The surface covered by this antibody Fv lay on an archaeal methylated-DNA–protein-cysteine methyltransferase. It ran from a helix and adjoining loop rich in charged side chains to a glycine-rich loop and the start of another helix, where exposed backbone sat among hydrophobic residues. Binding was never measured, and every structure and outcome here was computed.

Target sequence: MGKLKYSTLKEITYTLLQLVPIGKVTTYKLLSEIVGKSPRLIGKVLAENKEIIVIPCHRVIKHSGDIGGYSLGIEFKKKLLEIEGLKICKIGNKLVVSKKNIVNLKEILELR

Starting design: VH: DVQLKQSGPGLVQPSQSLSITCTVSGFSLTKYDVHWVRQSPGKGLEWLGVIIHYGLTLYNAAFISRLTISKDNSKSQVFFKMNSLQANDTGIYYCGRAEHTPKIDYWGQGTSVTVSS VL: DIQMTQTTSSLSASLGDRVTISCRASQDIEFGINWYQQKPDGTVKLLIYYADDLASGVPSRFSGSGSGTDYSLTISNLEQEDIATYFCQQGYNLPATFGGGTKLEIK

Folding the sequences together gives this model.
């Protein structure tokens, strides 16, 4: 794969997000692996999402199950995920969802 | 030439309302969010709320009962109204532009607000 | 809410010096930190965003670093125009929260 323009990276990442159905989530780690860029860069791309809600960046969580931050606030992210059918538990100062809700985007995209 | 120009200074009597108009130029309110931040001697910089380019408003919980933010996209104006002001609401009130996160890349000049006794 | 702490409230330095201003978050904010400069006249400008990205038009003598809960703003080769108060701000979660500020004075 050649060198990607940053705008192309954003477009690819946002397209991948649209494959994550309501009631499911993906992770920074999975997106990082598919796109071939660091989780930090994926986090930056998601933070720059101008089409909040339409492009479902709220469905991206940490590999641990921690829902992480959100541009409209973590309580808003929690409410969006709960409306979509996810159960979120508070563990210490973190909000966590079961890893069983993680969509394997590699499997969805798996051509074999 | 991105600019946010705020209405002039406010002298407000206790329990009265504060209104500030933030008039923007060089960008569209349909593409950018506008945040409100104040600076006071007792609490420093405090985020008050935001109106998202789609029109959704989000408020700091401490202010939600008395703060209303609205806008008129065609006039390039954002309106800030806060009710029931007290002495500790004295400070400088800023509007600021953000593209997505609360990364405020351009700030208004500030509106000095004094709540007199 | 996420608390942002700048333990140094004022700092005195000479022209040409390198200074570092620290900011600590009460939890991991994952590089979601911005730095602002407030001039004495009240003018506020964005300097650094996303921990280490330089804002448009900001001189390269400004830089940011850090991760997790600990972040810093470094100003190299201090100039007279750098007399200001510097604030960190987390943009990781709403409400956005600010550090208490560090006032920089030139000796």
């Amino acid at each position: 794969m050649g060198k990607l323009k940053y705008s192309t990276l954003k477009e690819i990442t946002y397209t991948l997000l649209q494959l994550v159905p309501i009631g499911k989530v993906t992770t920074y780690k999975l997106l990082s692996e598919i796109v071939g860029k660091s989780p930090r860069l994926i986090g930056k791309v998601l933070a720059e999402n101008k089409e909040i809600i339409v492009i479902p960046c709220h469905r991206v969580i940490k590999h641990s199950g921690d829902i992480g931050g959100y541009s409209l606030g973590i309580e808003f992210k929690k409410k969006l995920l709960e409306i979509e059918g996810l159960k979120i538990c508070k563990i210490g100062n973190k909000l966590v969802v079961s890893k069983k809700n993680i969509v394997n985007l590699k499997e969805i995209l798996e051509l074999r | 030439d991105v600019q946010l120009k705020q209405s002039g200074p406010g002298l407000v009597q206790p329990s009265q309302s504060l209104s500030i108009t933030c008039t923007v130029s060089g960008f569209s309110l349909t593409k950018y969010d506008v945040h409100w931040v104040r600076q006071s001697p007792g609490k420093g910089l405090e985020w008050l709320g935001v109106i998202i380019h789609y029109g959704l408003t989000l408020y700091n919980a401490a202010f939600i009962s008395r703060l209303t933010i609205s806008k008129d996209n065609s006039k390039s104006q954002v309106f800030f109204k806060m009710n029931s002001l007290q002495a500790n609401d004295t400070g400088i009130y800023y509007c600021g532009r953000a593209e997505h996160t609360p990364k405020i890349d351009y700030w208004g000049q500030g509106t000095s607000v004094t709540v007199s006794s | 809410d996420i608390q942002m702490t700048q333990t140094t409230s004022s700092l005195s330095a000479s022209l040409g010096d390198r200074v570092t201003i620290s900011c600590r978050a009460s939890q991991d904010i994952e590089f979601g930190i911005n730095w602002y400069q407030q001039k004495p006249d009240g003018t506020v400008k964005l300097l650094i965003y996303y921990a280490d990205d330089l804002a448009s038009g900001v001189p390269s003598r400004f830089s940011g670093s850090g991760s997790g809960t600990d972040y810093s703003l470094t100003i190299s080769n201090l100039e007279q125009e750098d007399i200001a108060t510097y604030f960190c701000q987390q943009g990781y979660n709403l409400p956005a929260t600010f550090g208490g500020g560090t006032k920089l004075e030139i000796k």

HC and LC mark the binder's heavy and light chains, unprefixed residues belong to the target, and numbering is sequential along each chain. At the start, HC E99, LC E30, LC D52 and LC D53 formed salt bridges with K50, K62, R40 and K44, respectively. LC F31 and LC Y50 lay against the charged helix, while CDR-L3 and CDR-H2 shared the stretch from G69 to F76.

Trial 1 made the replacement HC D33Y in CDR-H1, and predicted affinity increased. The aspartate had made no lasting contact, whereas the tyrosine grazed L72, and elsewhere LC Y92 came to rest on I74. An uncharged ring probably suited the neighbourhood of a leucine better than a carboxylate did. This design became the running best.

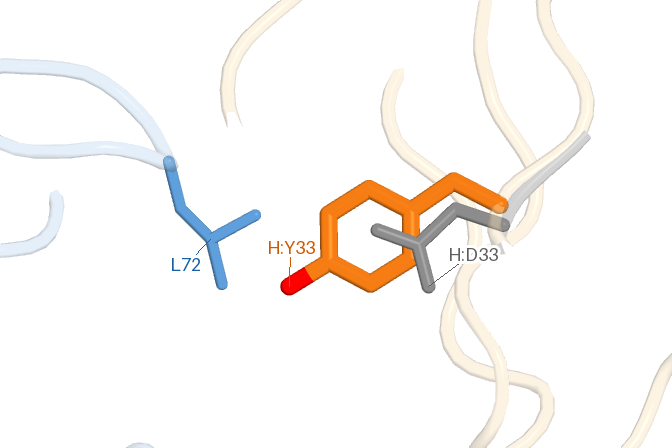
HC D33Y beside target L72, with the old side chain in gray, the new one in orange and the target's residues in blue. In every panel, a dashed line is a polar contact in that particular model; only those that persist from model to model count as bonds in the text.

With HC Y54V in CDR-H2, trial 2 ranked worse than the running best. The tyrosine had brushed E51 and I52, which the shorter valine did not reach. Neighbouring HC H53 lost its hydrogen bond to the K50 backbone and LC Y92 left I74, although LC N93 gained contact with G73. The cost may have come as much from these indirect changes as from the missing ring.

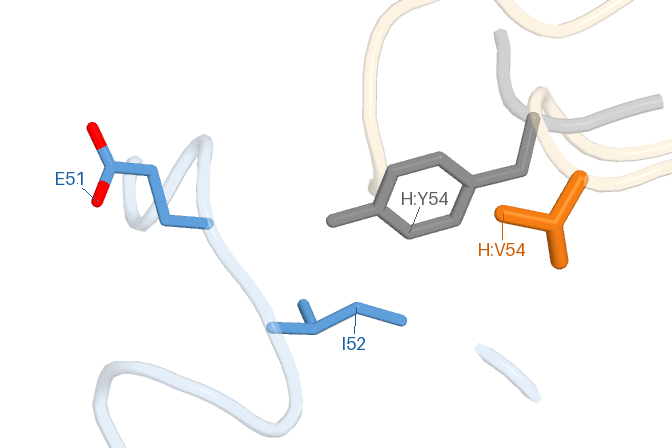
HC Y54V with target E51 and I52.

Trial 3, LC L94V in CDR-L3, was predicted to be damaging. Valine sat against L72 and G73 just as leucine had, but LC Y92 again lost I74. The shorter, β-branched side chain may have altered how the loop was seated, and leucine stayed.

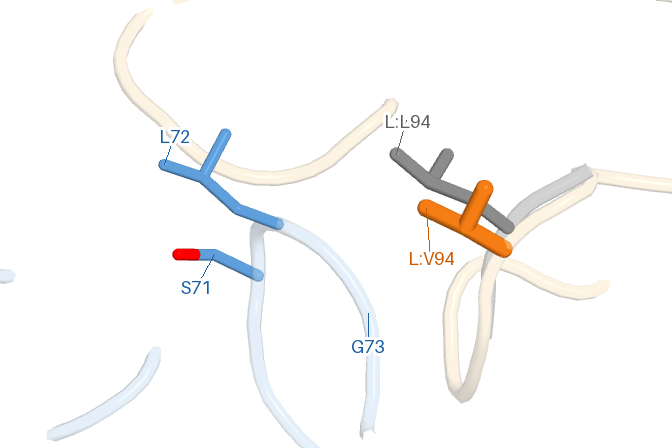
LC L94V with target S71, L72 and G73.

In trial 4, LC F31L in CDR-L1 decreased predicted affinity sharply. The phenylalanine had rested against R40, and with leucine the binder could not be placed reliably on the target, so there were no new contacts to inspect. An aromatic face can stack on an arginine and attract its positive charge, which leucine presumably could not reproduce.

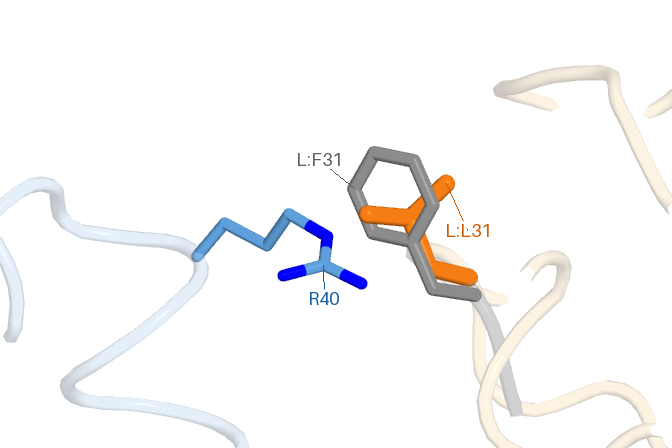
LC F31L near target R40.

Trial 5 put valine at the same position, LC F31V, and ranked far worse than the running best. The binding geometry again became uncertain. Taken with the leucine result, this suggested that hydrophobicity alone was insufficient beside R40, and that the size or aromatic character of the ring mattered.

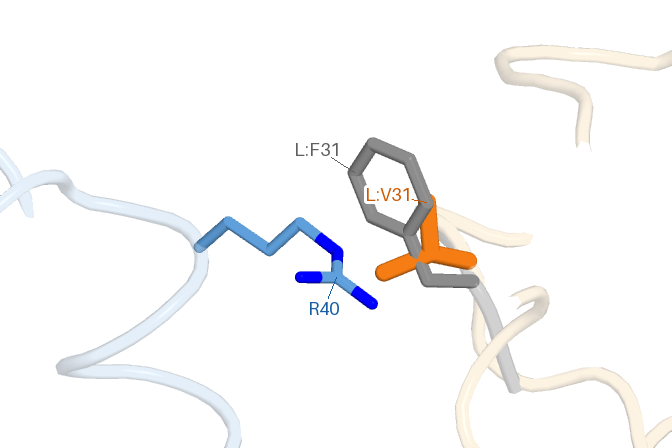
LC F31V near target R40.

The design in trial 6, carrying HC L58F in CDR-H2, was expected to be a stronger binder. Leucine had contacted only L72, while phenylalanine kept that contact and extended to F76. The larger ring appeared to cover more of this hydrophobic patch, and the replacement was carried forward.

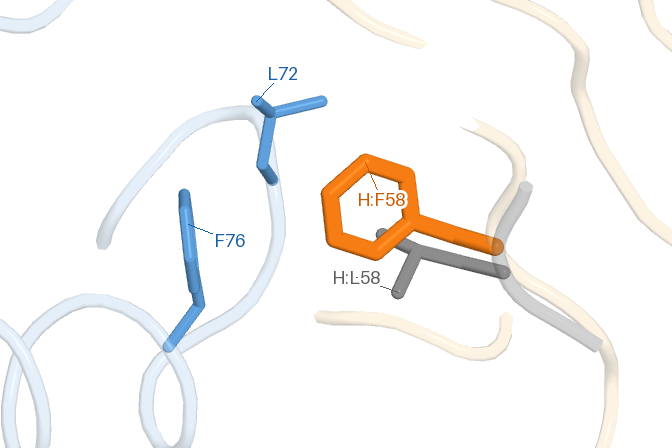
HC L58F with target L72 and F76.

Trial 7 introduced LC Y92M in CDR-L3, and predicted affinity decreased. Tyrosine had lain over G69 and I74 and hydrogen-bonded to the G69 backbone. Methionine gave up those contacts and made only a main-chain hydrogen bond with the Y70 backbone. Glycine leaves its peptide groups accessible, so a flat ring with a polar tip was probably the better match for this loop.

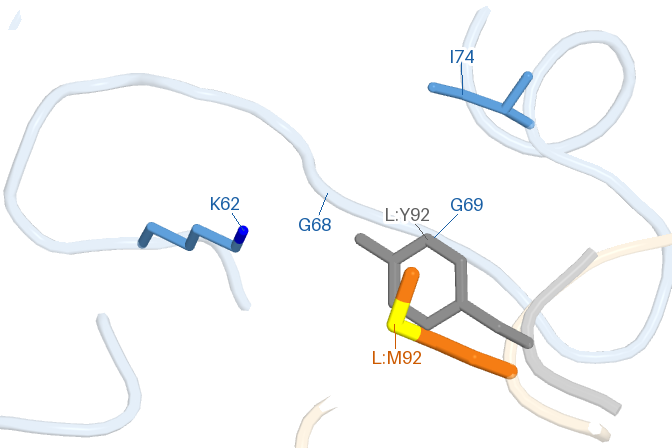
LC Y92M with target K62, G68, G69 and I74.

One position earlier in that loop, LC G91F was predicted to be advantageous in trial 8. Where glycine had offered no persistent contact, phenylalanine lightly touched A47, Y70 and S71. LC Y92 also gained contact with G68 and a backbone-to-backbone hydrogen bond with Y70, and LC D53 settled against K44. The ring may have filled spare space and helped seat its neighbours. It joined the running best.

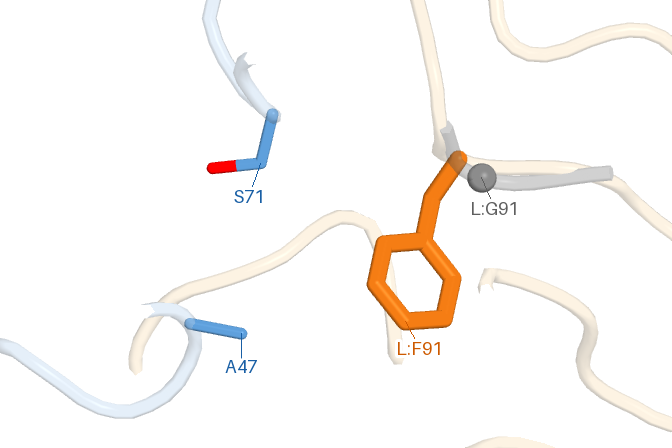
LC G91F with target A47 and S71.

Trial 9 combined HC Y33F, HC Y54E, HC F58Y and the framework replacement LC Y49W, giving what was expected to be a much weaker binder. HC F33 lay against L72, HC Y58 retained L72 and F76, and LC W49 added K44 to the existing E48 contact. HC E54, however, lost the tyrosine's hydrogen bonds to E51 and the I52 backbone, along with its packing against I52, and LC Y92 lost its bond to Y70. A glutamate near E51 could have been repelled, but no single replacement could be blamed, and none was kept.

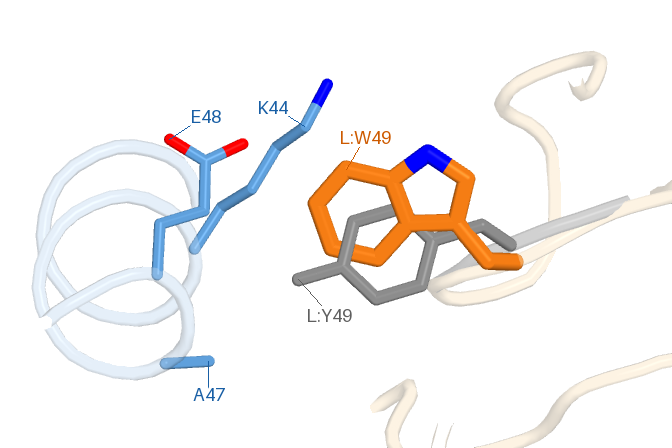
LC Y49W with target K44, A47 and E48.

Predicted affinity increased in trial 10 with LC N93D in CDR-L3. Both asparagine and aspartate rested on I74 and hydrogen-bonded to its backbone, so the contacts did not explain the gain. One possibility was that I74 lies at the start of a helix, where free backbone NH groups favor a negative charge. The aspartate was retained.

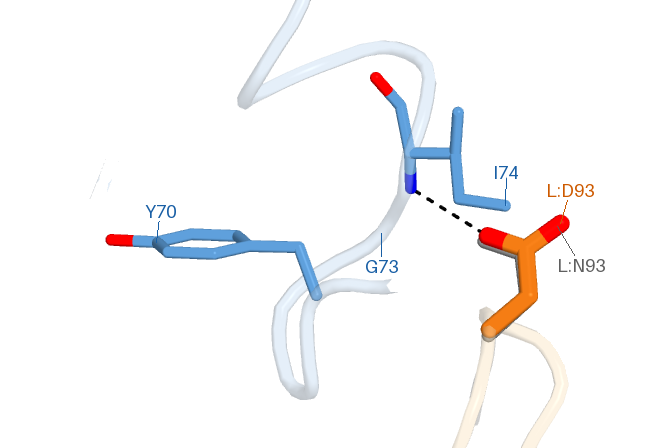
LC N93D with target Y70, G73 and I74.

Trial 11 brought together HC Y54I and HC T57I in CDR-H2, HC T101G in CDR-H3 and LC G32N in CDR-L1, and it ranked better. HC I54 gave up the tyrosine's contacts with I52, and HC G101 only skimmed S71, where threonine had sat against both A47 and S71. HC position 57 and LC position 32 made no consistent contact before or after. The LC Y50 backbone also lost a hydrogen bond to R40, and LC L94 left S71.

These losses offered no explanation for the improvement, which may have involved loop conformation and could not be assigned to one replacement. They did show that the HC Y54 contacts were dispensable in this setting. All four replacements entered the running best.

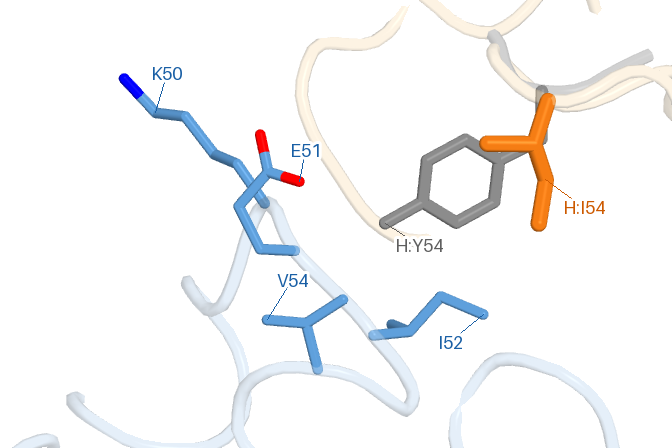
HC Y54I with the target's K50, E51, I52 and V54.

LC Y50Q in CDR-L2 was predicted to be severely damaging in trial 12. The tyrosine had lain across G43 and K44 and hydrogen-bonded to the backbone of R40 and K44. Glutamine still touched K44 and bonded to R40 through its own backbone, but it left G43 uncovered. LC Y49 also came away from K44 and E48, and LC D53 lost its packing against K44, suggesting that the ring had supported the fit of this whole segment.

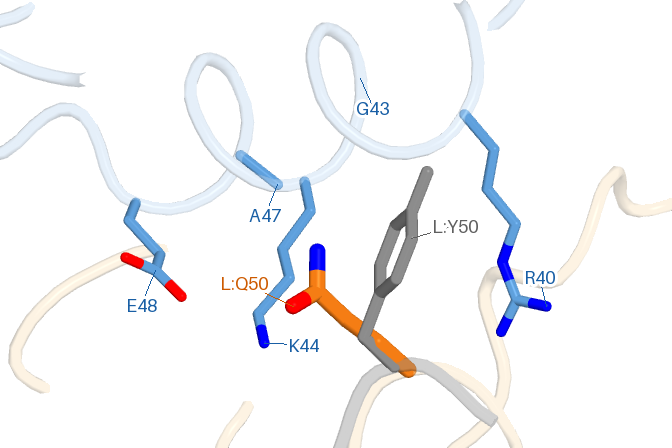
LC Y50Q with target R40, G43, K44, A47 and E48.

In trial 13, LC F31W was predicted to be tolerated, ranking about level with the running best. Tryptophan rested against R40 as phenylalanine had. Set beside the leucine and valine results, this supported the inference that an aromatic face was needed here. The larger ring brought no evident advantage, so phenylalanine remained.

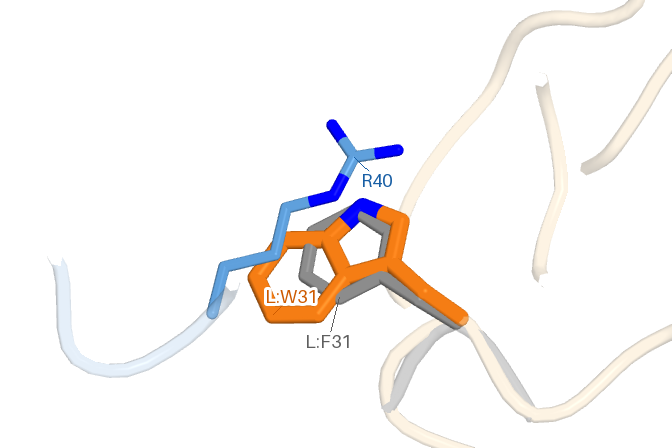
LC F31W near target R40.

Trial 14 changed all the light-chain CDRs through LC E30S, LC D52G, LC D93E and LC L94F, and predicted affinity decreased steeply. The first two removed the carboxylates that had paired with K62 and R40, while the others enlarged side chains that had fitted against L72, G73 and I74. No dependable arrangement of the complex emerged. Lost charge pairing and crowding were both plausible causes, but they could not be separated, and the set was dropped.

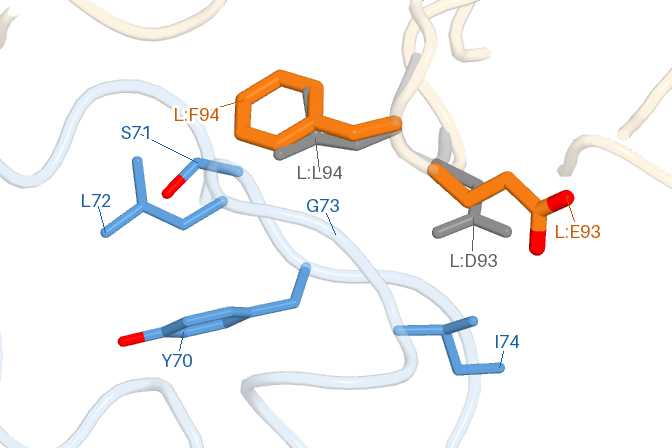
LC L94F and LC D93E with target Y70, S71, L72, G73 and I74.

With LC Y50V, trial 15 ranked far worse. Valine made only glancing contact with K44, losing the tyrosine's hydrogen bonds and its cover over G43, and both LC Y49 and LC D53 stopped packing against K44. A small hydrophobic side chain seemed no more able than glutamine to stand in for the ring.

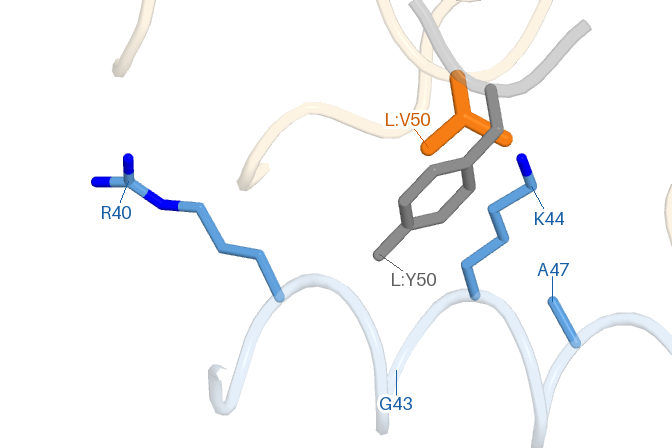
LC Y50V with target R40, G43, K44 and A47.

Trial 16 placed tryptophan there, LC Y50W, and predicted affinity was essentially unchanged. The indole lacked the tyrosine's hydrogen bonds but covered G43 and K44 and reached A47, while LC Y92 gained a hydrogen bond to K62. Broad aromatic packing therefore looked like the main requirement, though the new contacts may have offset the lost bonds. The running best kept its tyrosine.

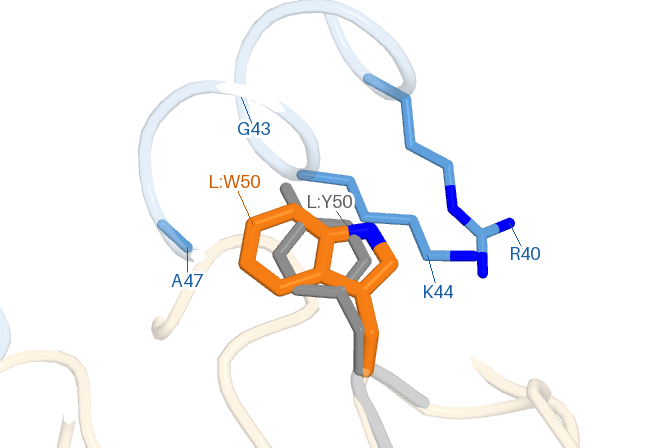
LC Y50W with target R40, G43, K44 and A47.

The best design overall was the one from trial 11, which ranked far better than the start and had a confidently predicted interface. It carried HC D33Y, HC Y54I, HC T57I, HC L58F, HC T101G, LC G32N, LC G91F and LC N93D.

Final design: VH: DVQLKQSGPGLVQPSQSLSITCTVSGFSLTKYYVHWVRQSPGKGLEWLGVIIHIGLIFYNAAFISRLTISKDNSKSQVFFKMNSLQANDTGIYYCGRAEHGPKIDYWGQGTSVTVSS VL: DIQMTQTTSSLSASLGDRVTISCRASQDIEFNINWYQQKPDGTVKLLIYYADDLASGVPSRFSGSGSGTDYSLTISNLEQEDIATYFCQQFYDLPATFGGGTKLEIK

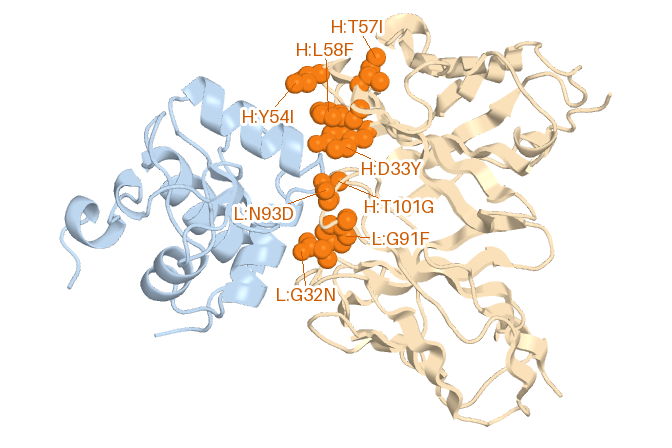
The whole final complex, with the target in pale blue, the binder in pale orange and the side chains that differ from the start as orange spheres.

Against the target's charged helix, the predictions favored aromatic rings: phenylalanine or tryptophan at LC 31 beside R40, and tyrosine or tryptophan at LC 50 over G43 and K44. Around them, the best design kept HC E99, LC E30, LC D52 and LC D53 paired with the target's basic residues, and HC H100 bonded to the A47 backbone. Along the glycine-rich loop and hydrophobic patch, the favored residues were phenylalanine, tyrosine, aspartate and leucine at LC 91 to 94, with tyrosine at HC 33 and phenylalanine at HC 58 near L72.

The clearest thing to avoid, by these predictions, was a smaller, nonaromatic side chain at LC 31 or LC 50, followed by methionine at LC 92 and valine at LC 94 or HC 54. Removing the acidic partners of R40 and K62, or placing an acid near E51, also looked risky, though those changes were only tried in combination with others.